Researcher: A methionine on a helix, two residues before a loop glutamate, marks our site on a bacterial iron-only hydrogenase system regulator. The binder is a nanobody, numbered sequentially along its chain.

Target: MDLRIAIVGIIVEDIKVSDKVNEVLHEYSQYIEGRMGLPKVDENVNVISIVMKAPQDEISAMTGKIGMIENVNCKAVYSRA

Starting nanobody: QVQLQESGGGLVQPGGSLRLSCAASGTDLGKYGAGWYRQAPGKERELVASIRKSGETDYAESVEGRFTISRDNVKNTLYLQMNSLKPEDTAMYYCRDVMATSWGQGTQVTVSS

Backbone model:
């Protein structure tokens, strides 16, 4: 099983969904090497940066879940193979 | 516990159409968001379509314009309309929402002449 390293950027534009985003991140906590959160970067805007080391399938599953949440944008930047 | 049951797959010729269904229980598909993934043989699962609580949709570049995701909140069912199917769309298809912690059995789509 090949592990990938990715930086995952998450922008949350509605404080009401922050708990759900954190719930998803907790589900994948075994794969998270580091996390930085910046609350209130702008009015109603929180930013979370995650470093993951995980199988591609797990990174895709997590980013897919988070990106499906209303008012949340989520993108991954992968290390080169 | 969240349970998702995919159906509607099958064998179809290139250019054909299929409509996949995902019946959900233990979750409300209208509460957060849901999407369809696919896994071709020997490849990783990839998100191909998603729909948010508001109804906003997003598609992978490889399927945009050909696939349409929709949701029936009364039936708690997610759909994927697949048109202009190509051999490259051959895969096991899975649905998932934000609350699901495991995959269903999936439904096989095979596009072959």

How do they meet?

Modeller: Every structure and outcome here is a prediction, with no binding measurements behind it. The target's Met68 lies against the nanobody's Tyr37, Ser50 and Arg52. CDR2 meets target Glu70, CDR1 and CDR3 reach target Lys20, and CDR3 also touches target Lys65.

Researcher: What does S54N do in CDR2?

Modeller: That design is far inferior by the score. Ser54 hydrogen-bonds to target Glu70 through both backbone and side chain, whereas the asparagine version has no dependable placement. Asparagine can donate hydrogen bonds too, but its longer reach may not suit this spacing.

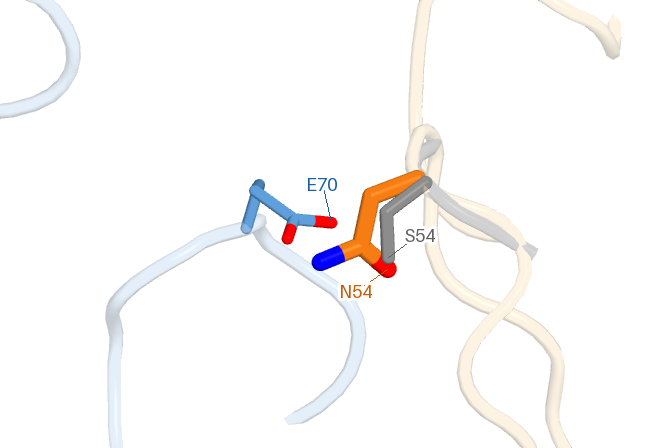
S54N beside target Glu70, overlaid on the earlier pose, with the old side chain gray, the new one orange and the target blue. Dashes in these pictures mark polar contacts in a single prediction; the description keeps to bonds found in a majority of the models.

Researcher: And R96Y, in CDR3?

Modeller: By the score, it is far inferior to the start. Arg96 rests against target Lys65, positive beside positive. Tyrosine removes that pairing, yet the model cannot settle on a complex. A rigid ring may fit poorly where a flexible chain lay.

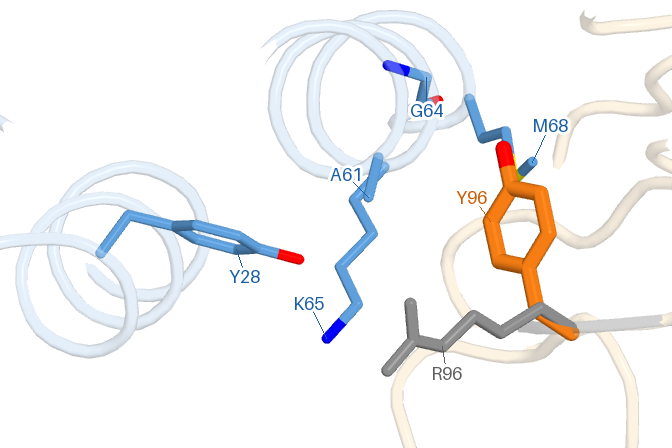
R96Y overlaid on the earlier pose, near target Tyr28, Lys65 and Met68.

Researcher: What about R52W in CDR2, with A100Y and T101H in CDR3?

Modeller: The trio is far inferior by the score. Arg52 hydrogen-bonds to the target backbone at Gly67 and Val72, Ala100's backbone bonds to target Lys65, and Thr101 grazes target Glu27 and Lys65. With three rings added, the docking is uncertain. Crowding is plausible, but no single swap can be blamed.

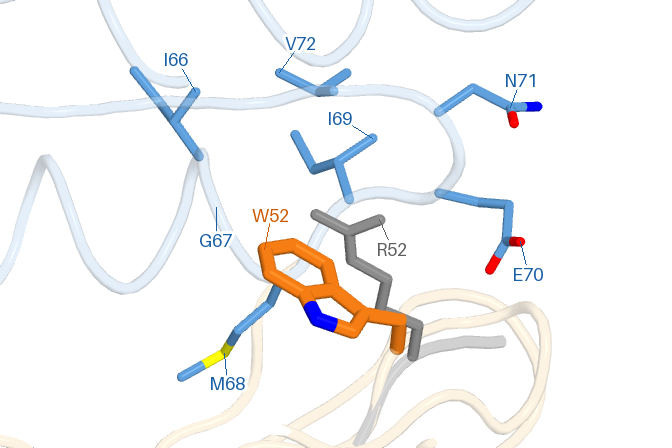
R52W overlaid on the earlier pose, along target Ile66 to Val72.

Researcher: How does A34S in CDR1 fare with R52K and E56R in CDR2?

Modeller: This design is superior by the score and becomes the current lead. Binder Glu56 sat near target Glu70, acid beside acid, and Arg56 forms a salt bridge there instead. Lys52 keeps the contacts with target Glu70 and Val72 but gives up Gly67 and Met68, which Ser34 only brushes, as alanine did. Framework Tyr37 and Arg45 gain hydrogen bonds to target Ala61 and Ser60, while Met99 leaves target Lys20. The charge reversal is an attractive explanation, though it is not isolated.

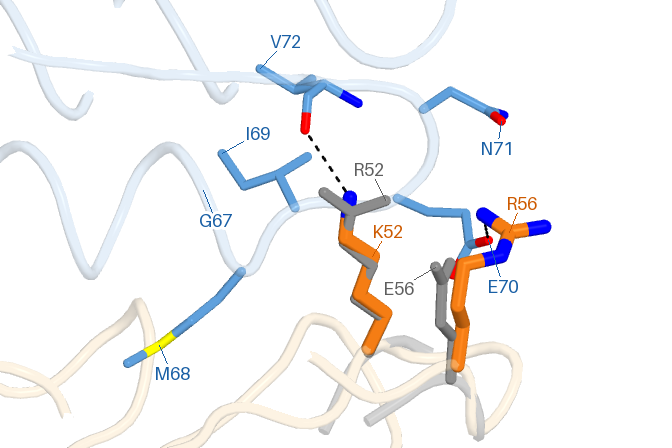
R52K and E56R beside target Gly67 to Val72, including Glu70.

Researcher: What happens with Y32W in CDR1 and K53R in CDR2?

Modeller: The pair is superior by the score, so the current lead now carries both. Trp32 lies against target Lys20 as tyrosine did, and Arg53 keeps the backbone bond to target Glu70. Lys52 loses its bond to target Val72. The larger ring may cover more of the lysine's hydrocarbon stem, but the contacts do not explain the gain.

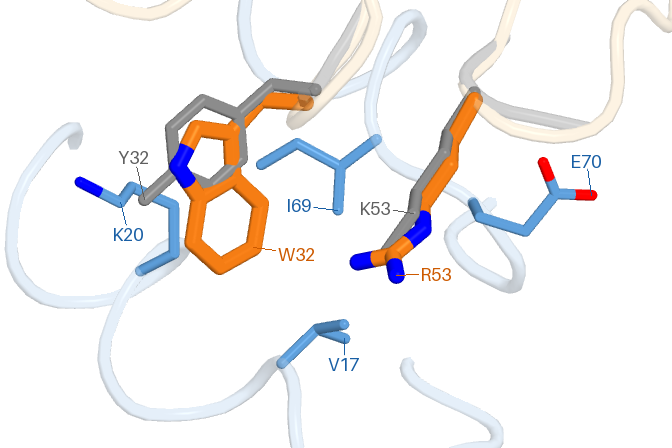
Y32W and K53R with target Val17, Lys20, Ile69 and Glu70.

Researcher: Suppose we combine G33R and S34N in CDR1 with R53S.

Modeller: The result is far inferior by the score. Gly33 and Ser34 skim target Met68, and Arg53's backbone bonds to target Glu70. The variant has no reliable pose. Arginine may need room that glycine never did, although the other swaps could contribute.

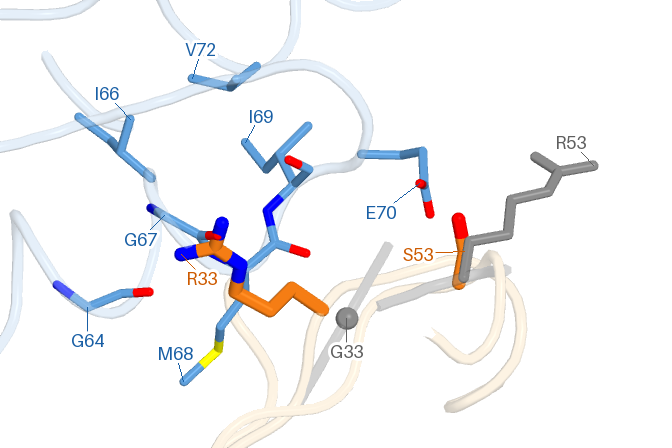
G33R and R53S overlaid on the earlier pose, near target Gly67, Met68 and Glu70.

Researcher: And S34T together with T101D?

Modeller: Against the current lead, that is far inferior by the score. Both positions keep their faint contacts, 34 with target Met68 and 101 with target Glu27 and Lys65. Elsewhere, Tyr37 loses its bond to target Ala61, and Arg45 no longer nestles against target Asp57. Aspartate might be repelled by Glu27, or threonine's extra methyl might shift the fit.

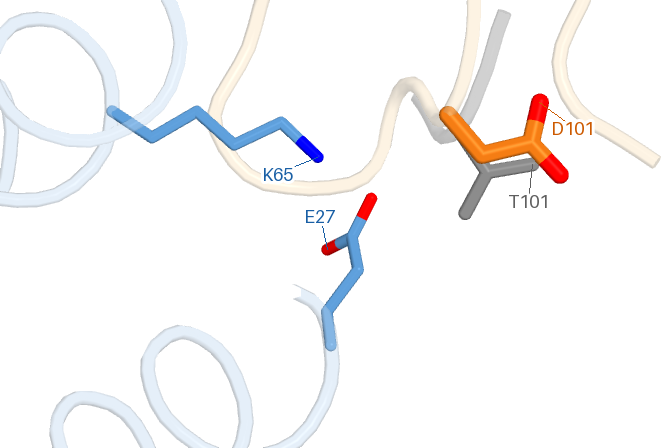
T101D beside target Glu27 and Lys65.

Researcher: What comes of W32Q with V98D, in CDR3?

Modeller: It comes out far inferior by the score. Trp32 covers target Lys20, and Val98 sits among target Lys20, Met68 and Ile69. With both made polar, no convincing complex emerges. An acid might seem a partner for lysine, but this patch probably wants nonpolar surface, and burying a charge is costly.

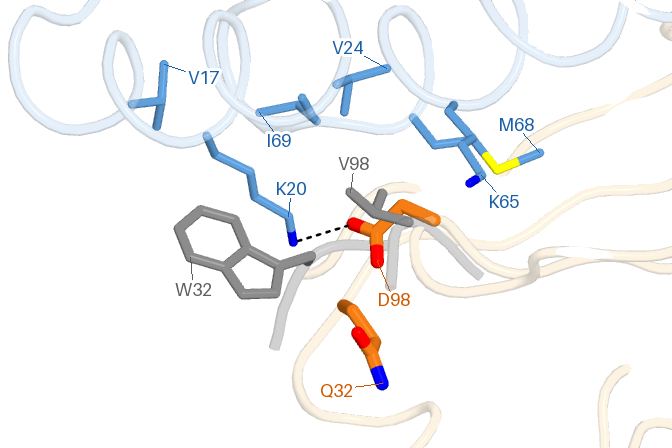
V98D and W32Q near target Val17, Lys20, Met68 and Ile69.

Researcher: What if S34A restores the original alanine?

Modeller: The two designs are about level by the score, and the current lead keeps serine. Either residue just brushes target Met68. The hydroxyl seems dispensable, which suggests that the earlier gain came from R52K, E56R or both.

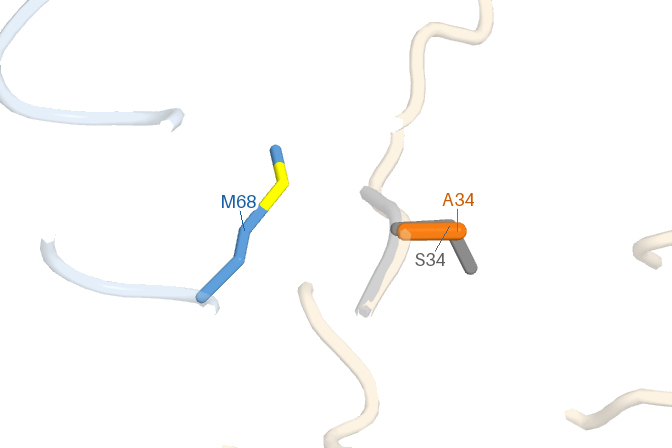
S34A beside target Met68.

Researcher: How about K52E?

Modeller: That swap leaves the design far inferior by the score. In the current lead, Lys52 bonds to the target backbone at Gly67 and Ile69 and leans on Glu70. With glutamate, the placement becomes doubtful. It cannot donate to backbone carbonyls, and it probably repels Glu70.

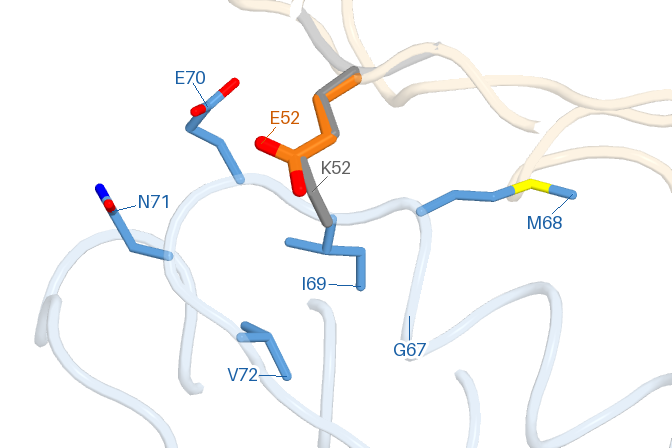
K52E overlaid on the earlier pose, along target Gly67 to Val72.

Researcher: Take G35L in CDR1, with D97H and V98I in CDR3.

Modeller: Together they are far inferior by the score. Gly35 and Asp97 lie at the fringe of target Met68, Asp97 also skims target Lys65, and Val98 occupies the nonpolar patch. The model finds no trustworthy arrangement for the variant. All three swaps add bulk around Met68, so space may be the problem.

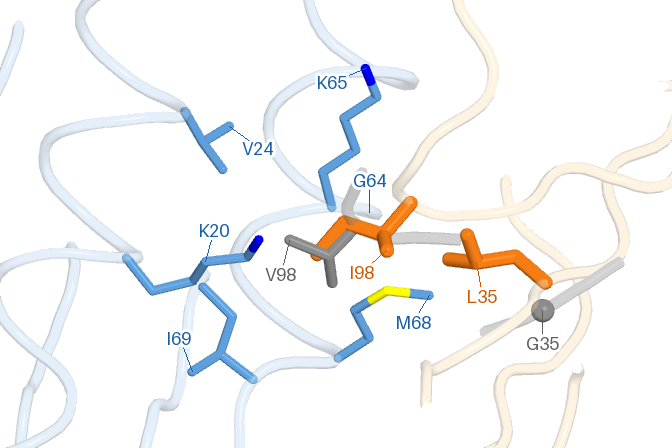
V98I and G35L near target Lys20, Val24, Met68 and Ile69.

Researcher: And the neighbouring pair S34Q and G35S?

Modeller: By the score, this design is far inferior. The original residues make only slight contact with target Met68, and their larger replacements leave the pose unresolved. Slight contact need not mean spare room: these positions may have to stay small for the surfaces to close or the nanobody to hold its shape.

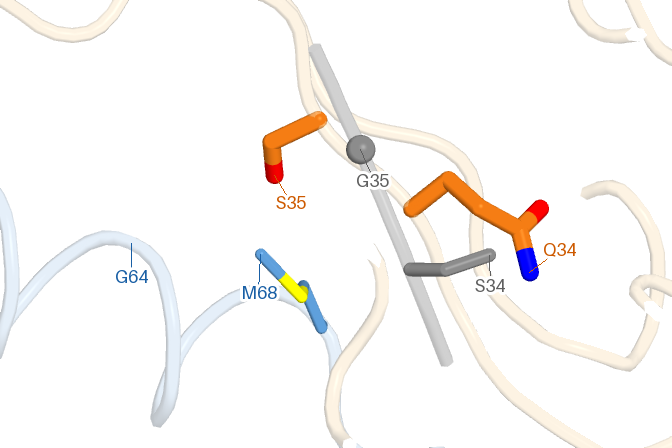
G35S and S34Q with target Gly64 and Met68.

Researcher: Where does K52L leave us?

Modeller: With a design far inferior by the score. Leucine lies against target Met68 and Glu70 but cannot make lysine's hydrogen bonds to the target backbone. Tyr37 also loses its bond to target Ala61. Taken with the glutamate result, this suggests that position 52 needs a positive hydrogen-bond donor.

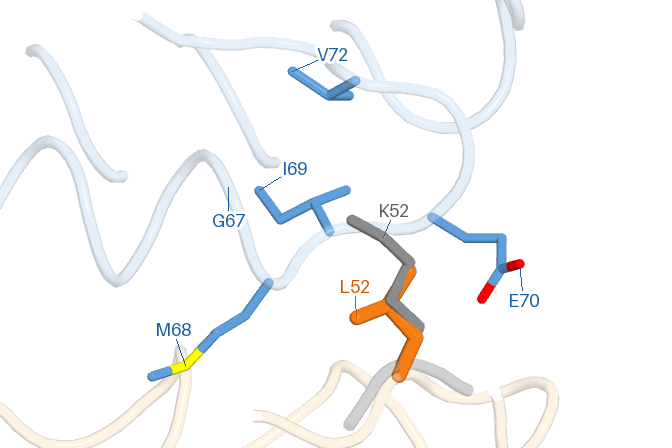
K52L beside target Gly67, Met68, Ile69 and Glu70.

Researcher: What does V98W do?

Modeller: It makes the design far inferior by the score. Tryptophan keeps valine's partners, adds target Val24 and Lys65, and bonds to Lys65 through its backbone. Lys52 regains target Val72 as well. However, Trp32 leaves target Lys20, and Tyr37 and Arg53 lose their bonds to target Ala61 and Glu70. The ring seems to gain its contacts by displacing others.

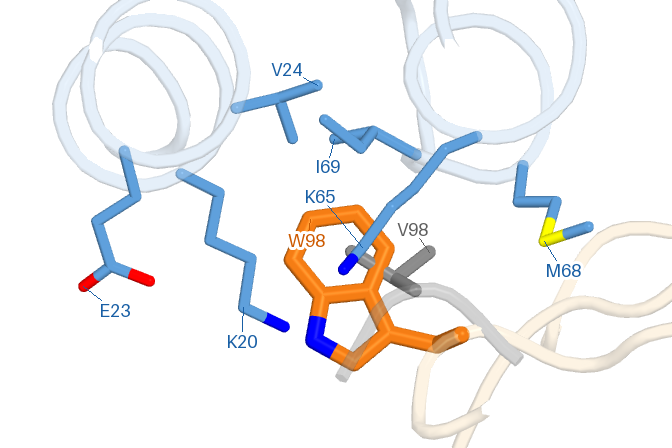
V98W among target Lys20, Val24, Lys65, Met68 and Ile69.

Researcher: Consider S50N and S54P, both in CDR2.

Modeller: That combination is far inferior by the score, and its docking is uncertain. Ser50 grazes target Met68, while Ser54 holds target Glu70. Proline has neither a hydroxyl nor a backbone NH to offer the glutamate, which is a likely cause, though Asn50 may share the blame.

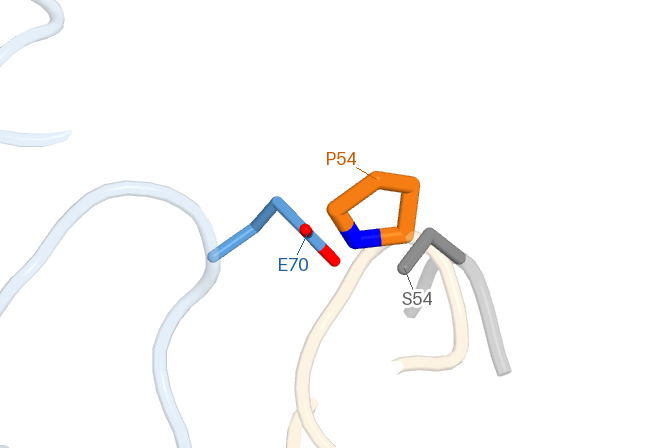
S54P overlaid on the earlier pose, beside target Glu70.

Researcher: How does R96Q compare?

Modeller: It is superior by the score and takes over as the current lead. Glutamine still rests on target Lys65, without arginine's like charge. Framework Tyr37 gains a bond to that lysine's backbone, and Gln39 gains one to target Asp57. Arg45 trades its salt bridge and close fit with Asp57 for a backbone bond. Relief of repulsion probably helps, but tyrosine was neutral too, so a slim, flexible shape seems to matter as well.

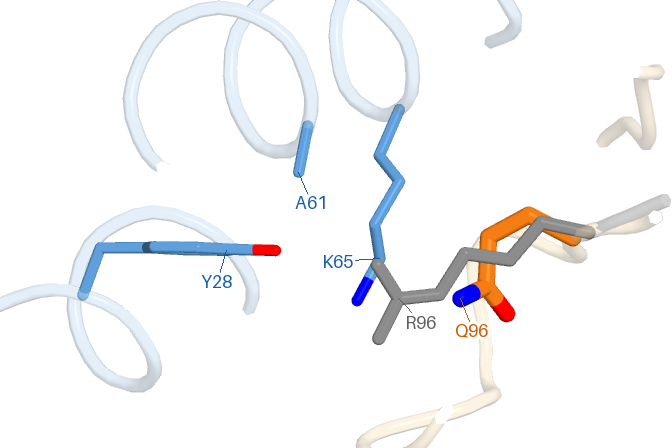
R96Q with target Tyr28, Ala61 and Lys65.

Researcher: And V98L?

Modeller: Compared with the current lead, it is far inferior by the score. Leucine reaches target Val24 and Lys65 but loses Met68. Trp32 parts from target Val17, Met99 from target Lys20, and Arg53 from target Glu70. A restored salt bridge between Arg45 and target Asp57, plus new contacts from Lys52 and Gln96, does not compensate. Even one extra carbon seems to unsettle the fit.

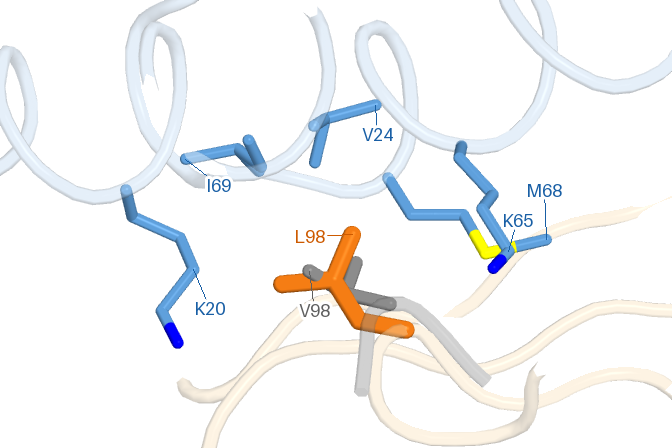
V98L among target Lys20, Val24, Lys65, Met68 and Ile69.

Researcher: What about S54H?

Modeller: Histidine is inferior by the score. It keeps the backbone bond to target Glu70, but its ring merely lies against the glutamate where serine's hydroxyl made a hydrogen bond. Arg53's backbone bond is lost too. As with asparagine, a larger polar residue seems unable to copy serine's geometry.

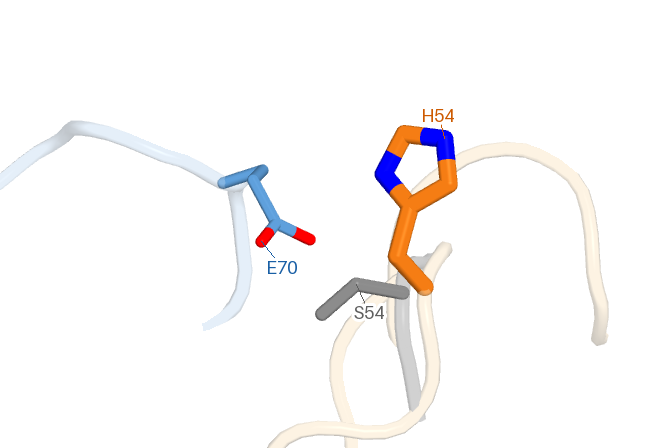
S54H beside target Glu70.

Researcher: Which design is best overall?

Modeller: The one carrying Y32W, A34S, R52K, K53R, E56R and R96Q. It is far superior to the start by the score, and its interface is predicted with confidence.

Final nanobody: QVQLQESGGGLVQPGGSLRLSCAASGTDLGKWGSGWYRQAPGKERELVASIKRSGRTDYAESVEGRFTISRDNVKNTLYLQMNSLKPEDTAMYYCQDVMATSWGQGTQVTVSS

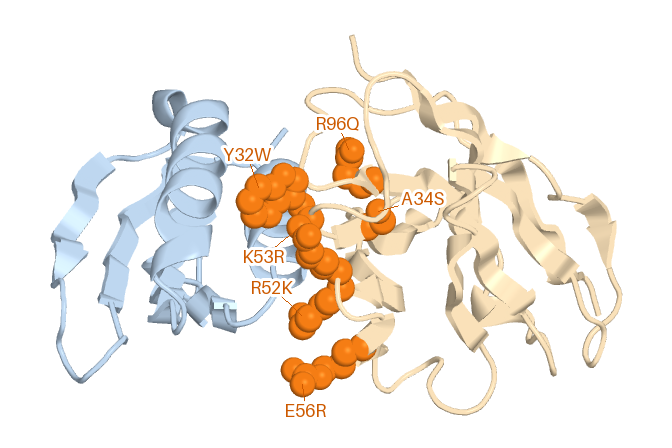
The whole final complex, target pale blue and binder pale orange, with side chains that differ from the start as orange spheres.

Researcher: So what does this target want from a binder?

Modeller: Around target Glu70, the predictions favor a positive donor at binder position 52, backbone hydrogen bonds from 53 and 54, and serine at 54. They lean toward arginine over an acid at 56, although that swap never appears alone and its salt bridge is not among the final contacts.

On the patch formed by target Lys20, Met68 and Ile69, they favor compact valine at 98, with an aromatic residue at 32 reaching Lys20 and Val17. Beside target Lys65, they prefer neutral, flexible glutamine at 96. Framework Tyr37, Gln39 and Arg45 add hydrogen bonds along the target helix from Asp57 to Lys65.

The predictions argue against an acid or a purely nonpolar residue at 52, larger side chains at 54 or 98, and tyrosine at 96. Less certainly, since those swaps come in groups, they also discourage bulk at 33 to 35, opposite target Met68.